# Reading the interface of a minibinder with a Dietzia hydrolase

The starting design is an 85-residue minibinder that sits with one strand and one helix against its target, an alpha/beta hydrolase from an unclassified Dietzia.

Target sequence: SGTAPVERTGQGAAGRMTTTKSAARRRTPWQKVLLQPWPLRPRDVEARTRLAYGPDARATRFDLYTGRGTESIRGVVIHIHGGHFRAGGPSRESRAMLFDHALRGWAAISTTYHLSSTPEAGFPQHLVDVKRLIRWIRTEGPAHGIPADAPIVVAGSSAGAHIAMMTALTAGDPRFQPGFEDLDTSLAGAIGLYGYYGRLGAATKDLSDPVRHPAEGAPPIAIIHGTDDMYTPVKGSRRLVRHLRGGSSNPVVYAELPGAQHGFDAVQSARYLAVIAALRRFTEPLAGSGVMSPR

Starting design: MAKNTHYSARLEDGLVSITARYPGGKAPVEVLKKMLEALEKVAKAEGVPVRPGDDPDTFEVDLSDKKDPDELSLKLLMAAATSDS

Every structure and binding effect described here is predicted by computation, not measured.

The binder's first strand pairs with a target strand, through backbone hydrogen bonds from Tyr7 and Ala9 to target Val252, Tyr254 and Glu256. Its second helix lays Leu74, Leu77 and Met78 on a largely hydrophobic target surface that includes Val253, Leu257, Val275 and Phe282.

Each step makes one swap in the template, meaning the best design so far.

## Step 1: Lys3Arg

Problem: Lys3 lies in the binder's opening loop. Can arginine, also positive, stand in for it?

Solution: The swap is predicted to be severely damaging. Lysine only grazes target Ser249 and Asn250, yet with arginine the binder has no reliable placement. Such light contacts do not explain the loss.

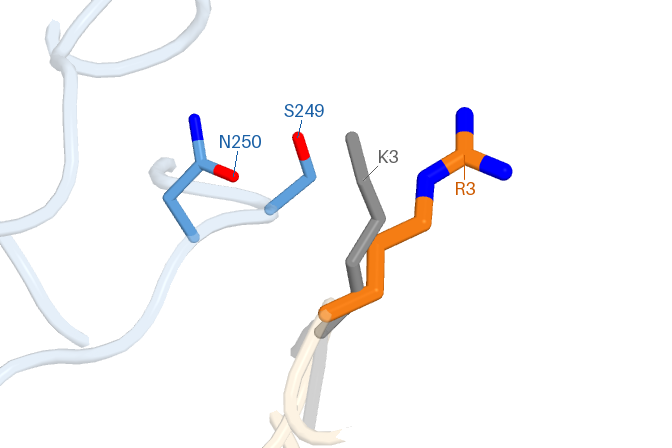
Lys3Arg, with the old side chain in gray, the new one in orange, and target Ser249 and Asn250 in blue. Here and below, any dashes link polar atoms that lie close in one sampled model; only those that persist from model to model count as bonds in the text.

## Step 2: Lys3Phe

Problem: What happens with an uncharged phenylalanine at the same position?

Solution: This variant is a far poorer predicted binder. Lysine's faint contact with the target loop gives way to an uncertain pose. Both a charged and an aromatic replacement fare badly, for no evident reason, and Lys3 stays.

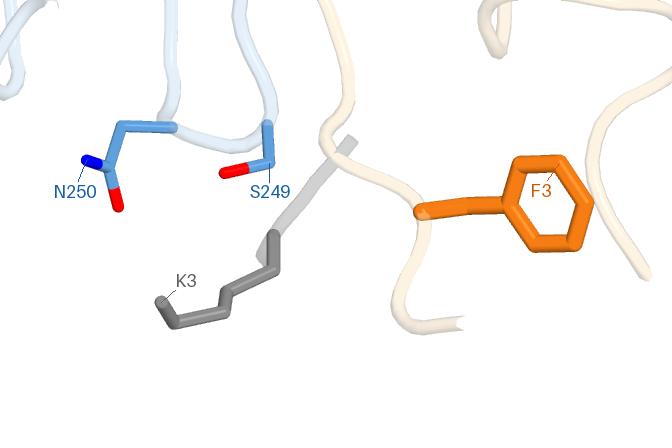
Lys3Phe overlaid on the template's pose, beside target Ser249 and Asn250.

## Step 3: Glu71Asp

Problem: Does it matter if Glu71, in the binder's second helix, is shortened to aspartate?

Solution: Yes, the shortening is predicted to be very damaging. Glutamate rests against target Ala274, whereas the aspartate variant cannot be placed with confidence. Charge is unchanged, so the cause may be aspartate's smaller nonpolar surface or its weaker tendency to form a helix.

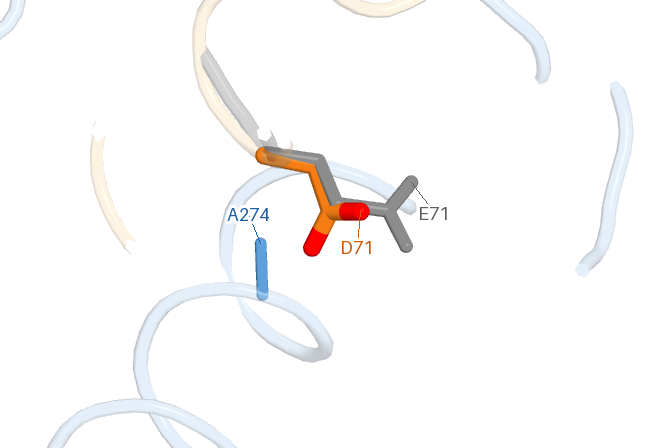
Glu71Asp overlaid on the template's pose, near target Ala274.

## Step 4: Met78Trp

Problem: Farther along that helix, how does a bulky tryptophan do in place of Met78?

Solution: It makes a much poorer predicted binder. Methionine nestles against target Ala278, Arg281 and Phe282, and no dependable arrangement emerges with tryptophan. A rigid double ring probably cannot fit where the slender, flexible chain does.

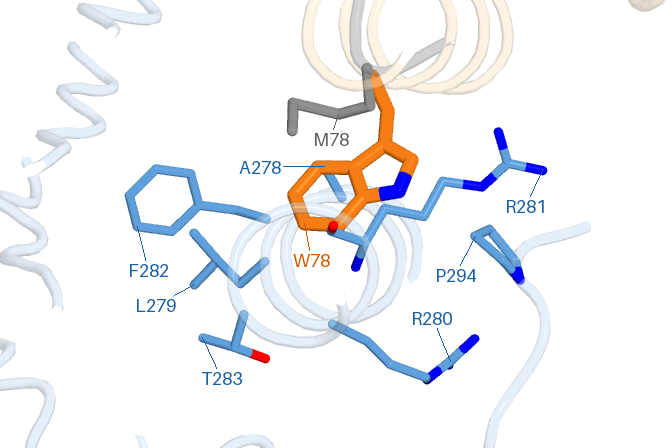
Met78Trp overlaid on the template's pose, among target residues including Ala278, Arg281 and Phe282.

## Step 5: Glu71Val

Problem: Suppose binder Glu71 becomes valine. What does removing the charge do?

Solution: The swap is predicted to be tolerated, with no clear gain, so the template keeps glutamate. Valine retains the contact with target Ala274 and adds Ala270, while binder Leu74 loses touch with target Ala278. These changes may offset each other. Set beside aspartate, the result suggests that nonpolar contact matters more here than charge.

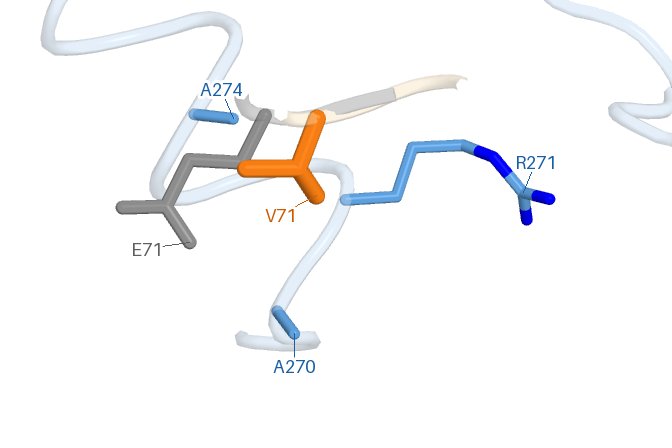
Glu71Val with target Ala270, Arg271 and Ala274.

## Step 6: Asp70Pro

Problem: Asp70 sits near the start of the binder's second helix. How does proline fare there?

Solution: The result is a poorer predicted binder. Aspartate forms a salt bridge with target Arg271, while the proline variant's position is uncertain. Proline removes the charge and constrains the backbone, plausibly without supplying enough contact in return.

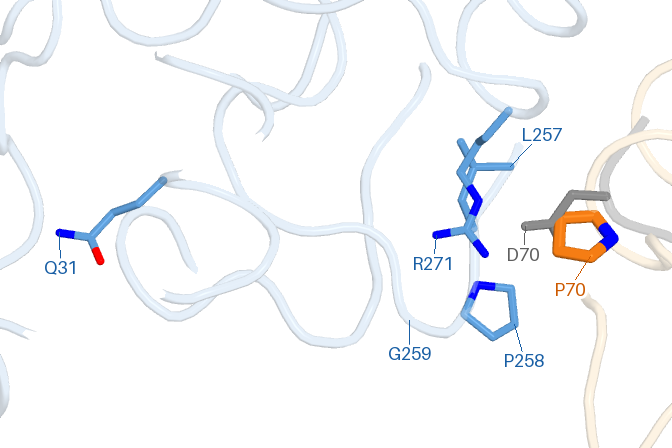
Asp70Pro with target residues including Leu257, Pro258 and Arg271.

## Step 7: Met78Asp

Problem: What about a short, acidic aspartate in place of binder Met78?

Solution: Aspartate is predicted to be highly damaging. Methionine's packing is replaced by no convincing pose, even though target Arg281 offers an opposite charge nearby. Pressing a carboxylate against target Ala278 and Phe282 would likely strip it of water and sacrifice hydrophobic contact.

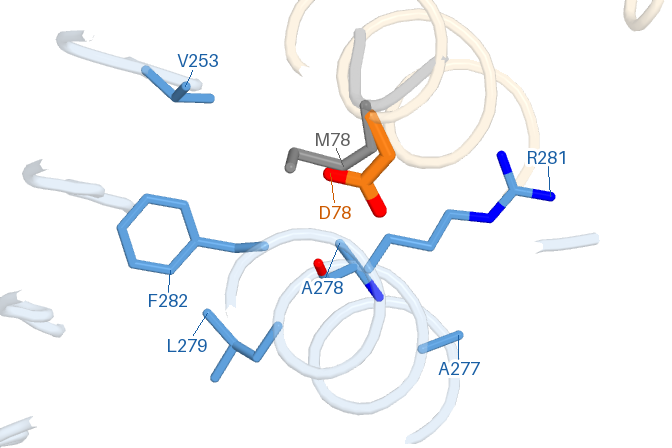
Met78Asp overlaid on the template's pose, with target residues including Val253, Ala278, Arg281 and Phe282.

## Step 8: Met78Gln

Problem: Glutamine is neutral and about as long as methionine. Can it serve at binder position 78?

Solution: No, it gives a far poorer predicted binder, with no trustworthy fit against the target. Length alone seems insufficient: the patch around target Ala278 and Phe282 appears to prefer methionine's nonpolar thioether to a polar amide.

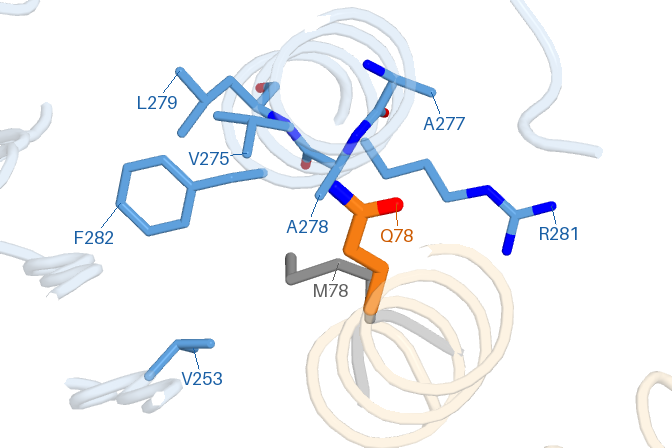
Met78Gln overlaid on the template's pose, with target residues including Ala278, Arg281 and Phe282.

## Step 9: Leu74Tyr

Problem: Leu74 lies midway along the binder's second helix. What follows if it becomes tyrosine?

Solution: This swap is predicted to be strongly damaging. Leucine fits among target Leu257, Ala274, Val275 and Ala278, whereas tyrosine leaves the pose unresolved. Its ring may be too large for this nonpolar hollow, and its hydroxyl would be costly to bury.

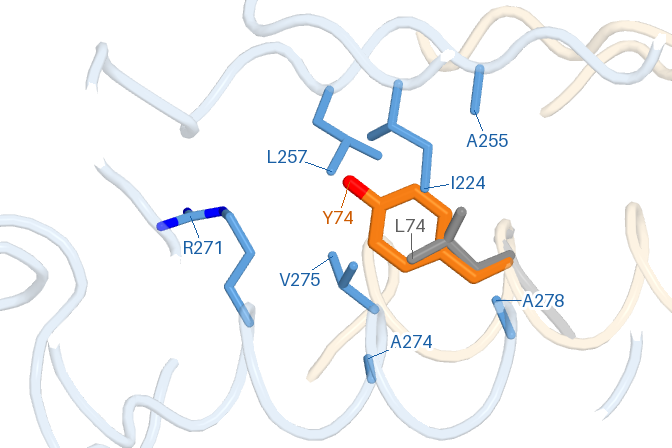
Leu74Tyr overlaid on the template's pose, with target residues including Leu257, Ala274, Val275 and Ala278.

## Step 10: Asp70Phe

Problem: What comes of exchanging binder Asp70 for phenylalanine, an acid for an aromatic ring?

Solution: The variant is a better predicted binder and becomes the template. The salt bridge to target Arg271 disappears, but the ring lies against that arginine and against target Leu257, Ala260, Ala274 and Val275. Binder Leu11 also gains a backbone hydrogen bond to target Glu256 and contact with Leu257. Covering this hydrophobic surface and extending the strand pairing apparently outweigh the lost charge pair.

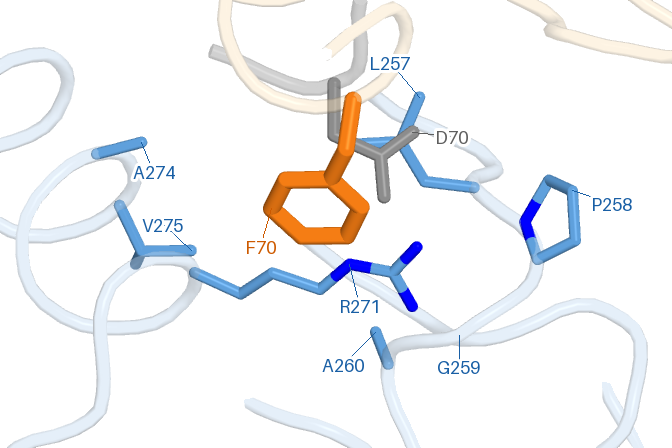
Asp70Phe with target residues including Leu257, Ala260, Arg271, Ala274 and Val275.

## Step 11: Leu74Phe

Problem: With Phe70 in the template, how does phenylalanine do at binder position 74?

Solution: Here it is predicted to be very damaging. Leucine's seat between target Leu257 and the neighboring target helix gives way to a doubtful placement. Phenylalanine lacks tyrosine's hydroxyl, so ring size or shape is the likelier problem for both.

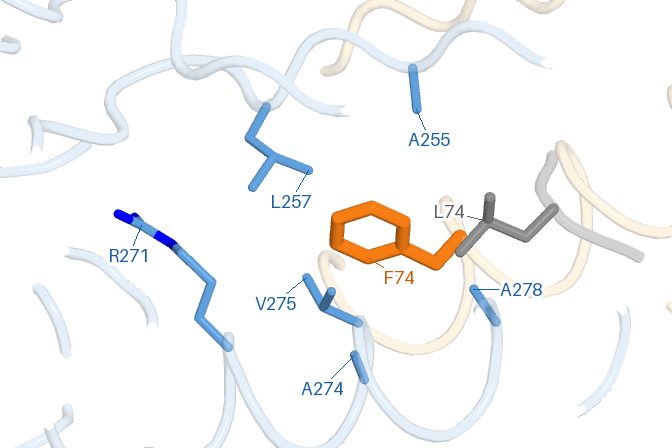
Leu74Phe with target residues including Ala255, Leu257, Val275 and Ala278.

## Step 12: Tyr7Leu

Problem: Tyr7 belongs to the binder's first strand. Can leucine take its place?

Solution: Leucine yields a much poorer predicted binder. Tyr7 hydrogen-bonds to target Val252 and Tyr254, and the variant has no reliable pose. Those bonds use backbone atoms that leucine also has, so they do not explain the result. Tyrosine may help hold the strand in shape.

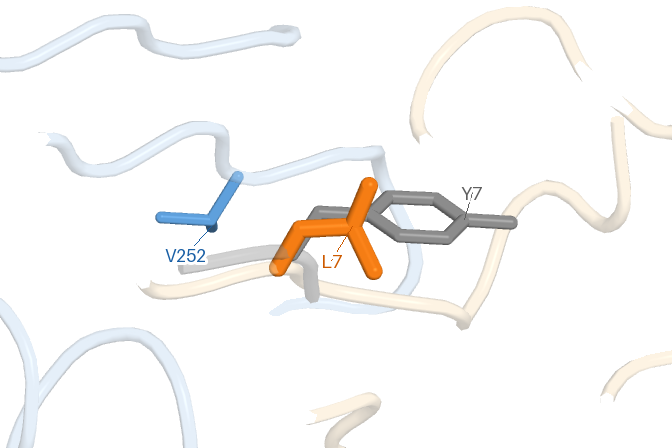
Tyr7Leu overlaid on the template's pose, beside target Val252.

## Step 13: Met78Val

Problem: Is valine, small and hydrophobic, an alternative to binder Met78?

Solution: Valine too is predicted to be severely damaging, and the complex becomes uncertain. Its short, branched side chain may not span target Ala278, Arg281 and Phe282 as methionine does. Together, the swaps here suggest a need for reach, flexibility and nonpolar character at once.

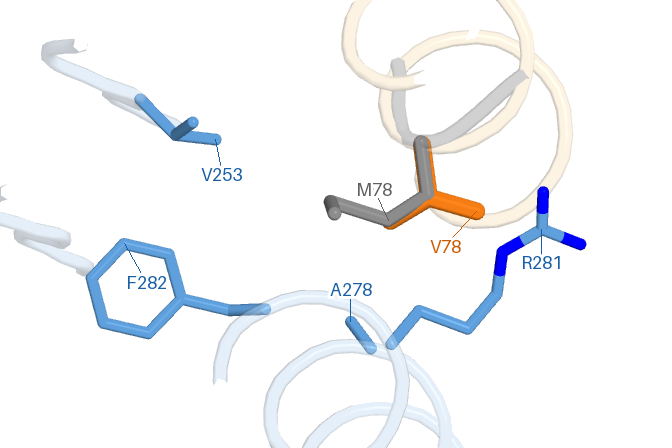
Met78Val overlaid on the template's pose, with target Val253, Ala278, Arg281 and Phe282.

## Step 14: Pro69Gln

Problem: Pro69 sits early in the binder's second helix. Does changing it to glutamine make a difference?

Solution: The swap is predicted to be advantageous, and Gln69 joins Phe70 in the template. Neither proline nor glutamine touches the target consistently, so contacts do not account for the gain. An effect on the helix that presents Phe70 is one possibility.

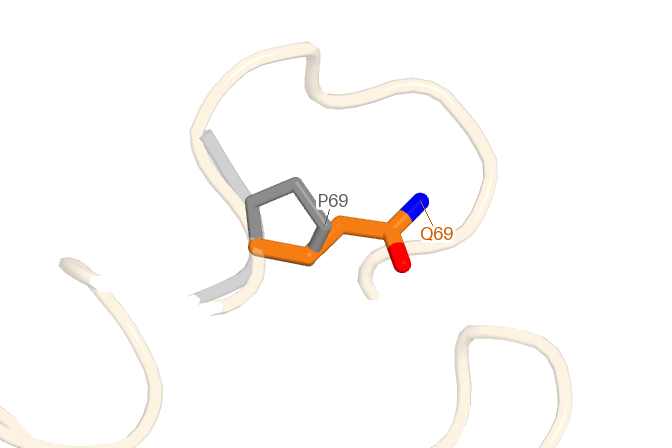
Pro69Gln, with no target residue near enough to be drawn.

## Step 15: Ala79Glu

Problem: What does a negative charge do at Ala79, farther along the same binder helix, when glutamate goes in?

Solution: It produces a better predicted binder, which becomes the template. Alanine scarcely reaches target Arg281, whereas glutamate forms a salt bridge with it. The longer acidic chain probably helps by engaging that charge while Met78 keeps its packing. Elsewhere, binder Lys3 gains a hydrogen bond to target Asn250.

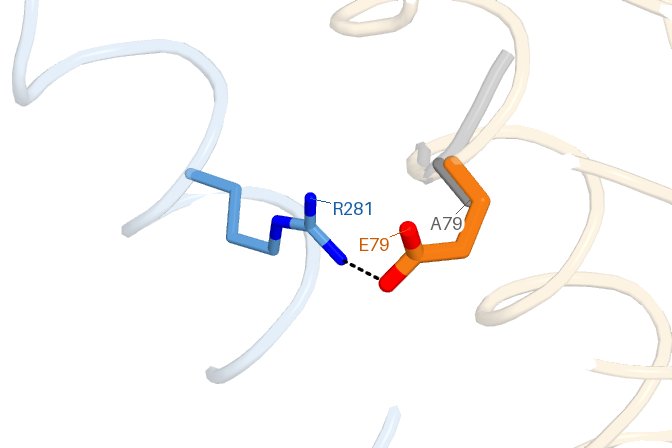
Ala79Glu with target Arg281.

## Asp70Phe + Pro69Gln + Ala79Glu

The best design overall carries these three swaps. It is a far better predicted binder than the starting design, with a confidently modelled interface.

Final design: MAKNTHYSARLEDGLVSITARYPGGKAPVEVLKKMLEALEKVAKAEGVPVRPGDDPDTFEVDLSDKKDQFELSLKLLMEAATSDS

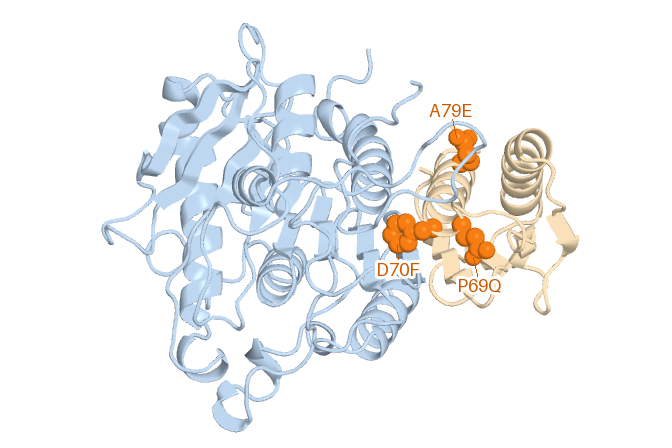
The whole final complex, with the target in pale blue, the binder in pale orange, and the side chains changed by Asp70Phe + Pro69Gln + Ala79Glu as orange spheres.

## What this target wants from a binder

The predictions favor a binder strand, from Thr5 to Leu11, whose backbone pairs with target Val252, Tyr254 and Glu256. Binder Arg10 adds a salt bridge to that glutamate.

On the binder's helix, they favor hydrophobic side chains matched to each site: an aromatic ring at 70 against target Leu257 and Val275, leucine at 74 in the adjoining hollow, and methionine at 78 against target Ala278 and Phe282. Binder Leu77, never varied, covers target Val253 and Ala255. Around this core, binder position 79 favors glutamate facing target Arg281, position 69 favors glutamine over proline, and position 71 accepts glutamate or valine.

In the binder, the predictions argue against aromatic rings at 74, against bulky, short or polar residues at 78, and against proline at 70, aspartate at 71, leucine for Tyr7, and arginine or phenylalanine for Lys3.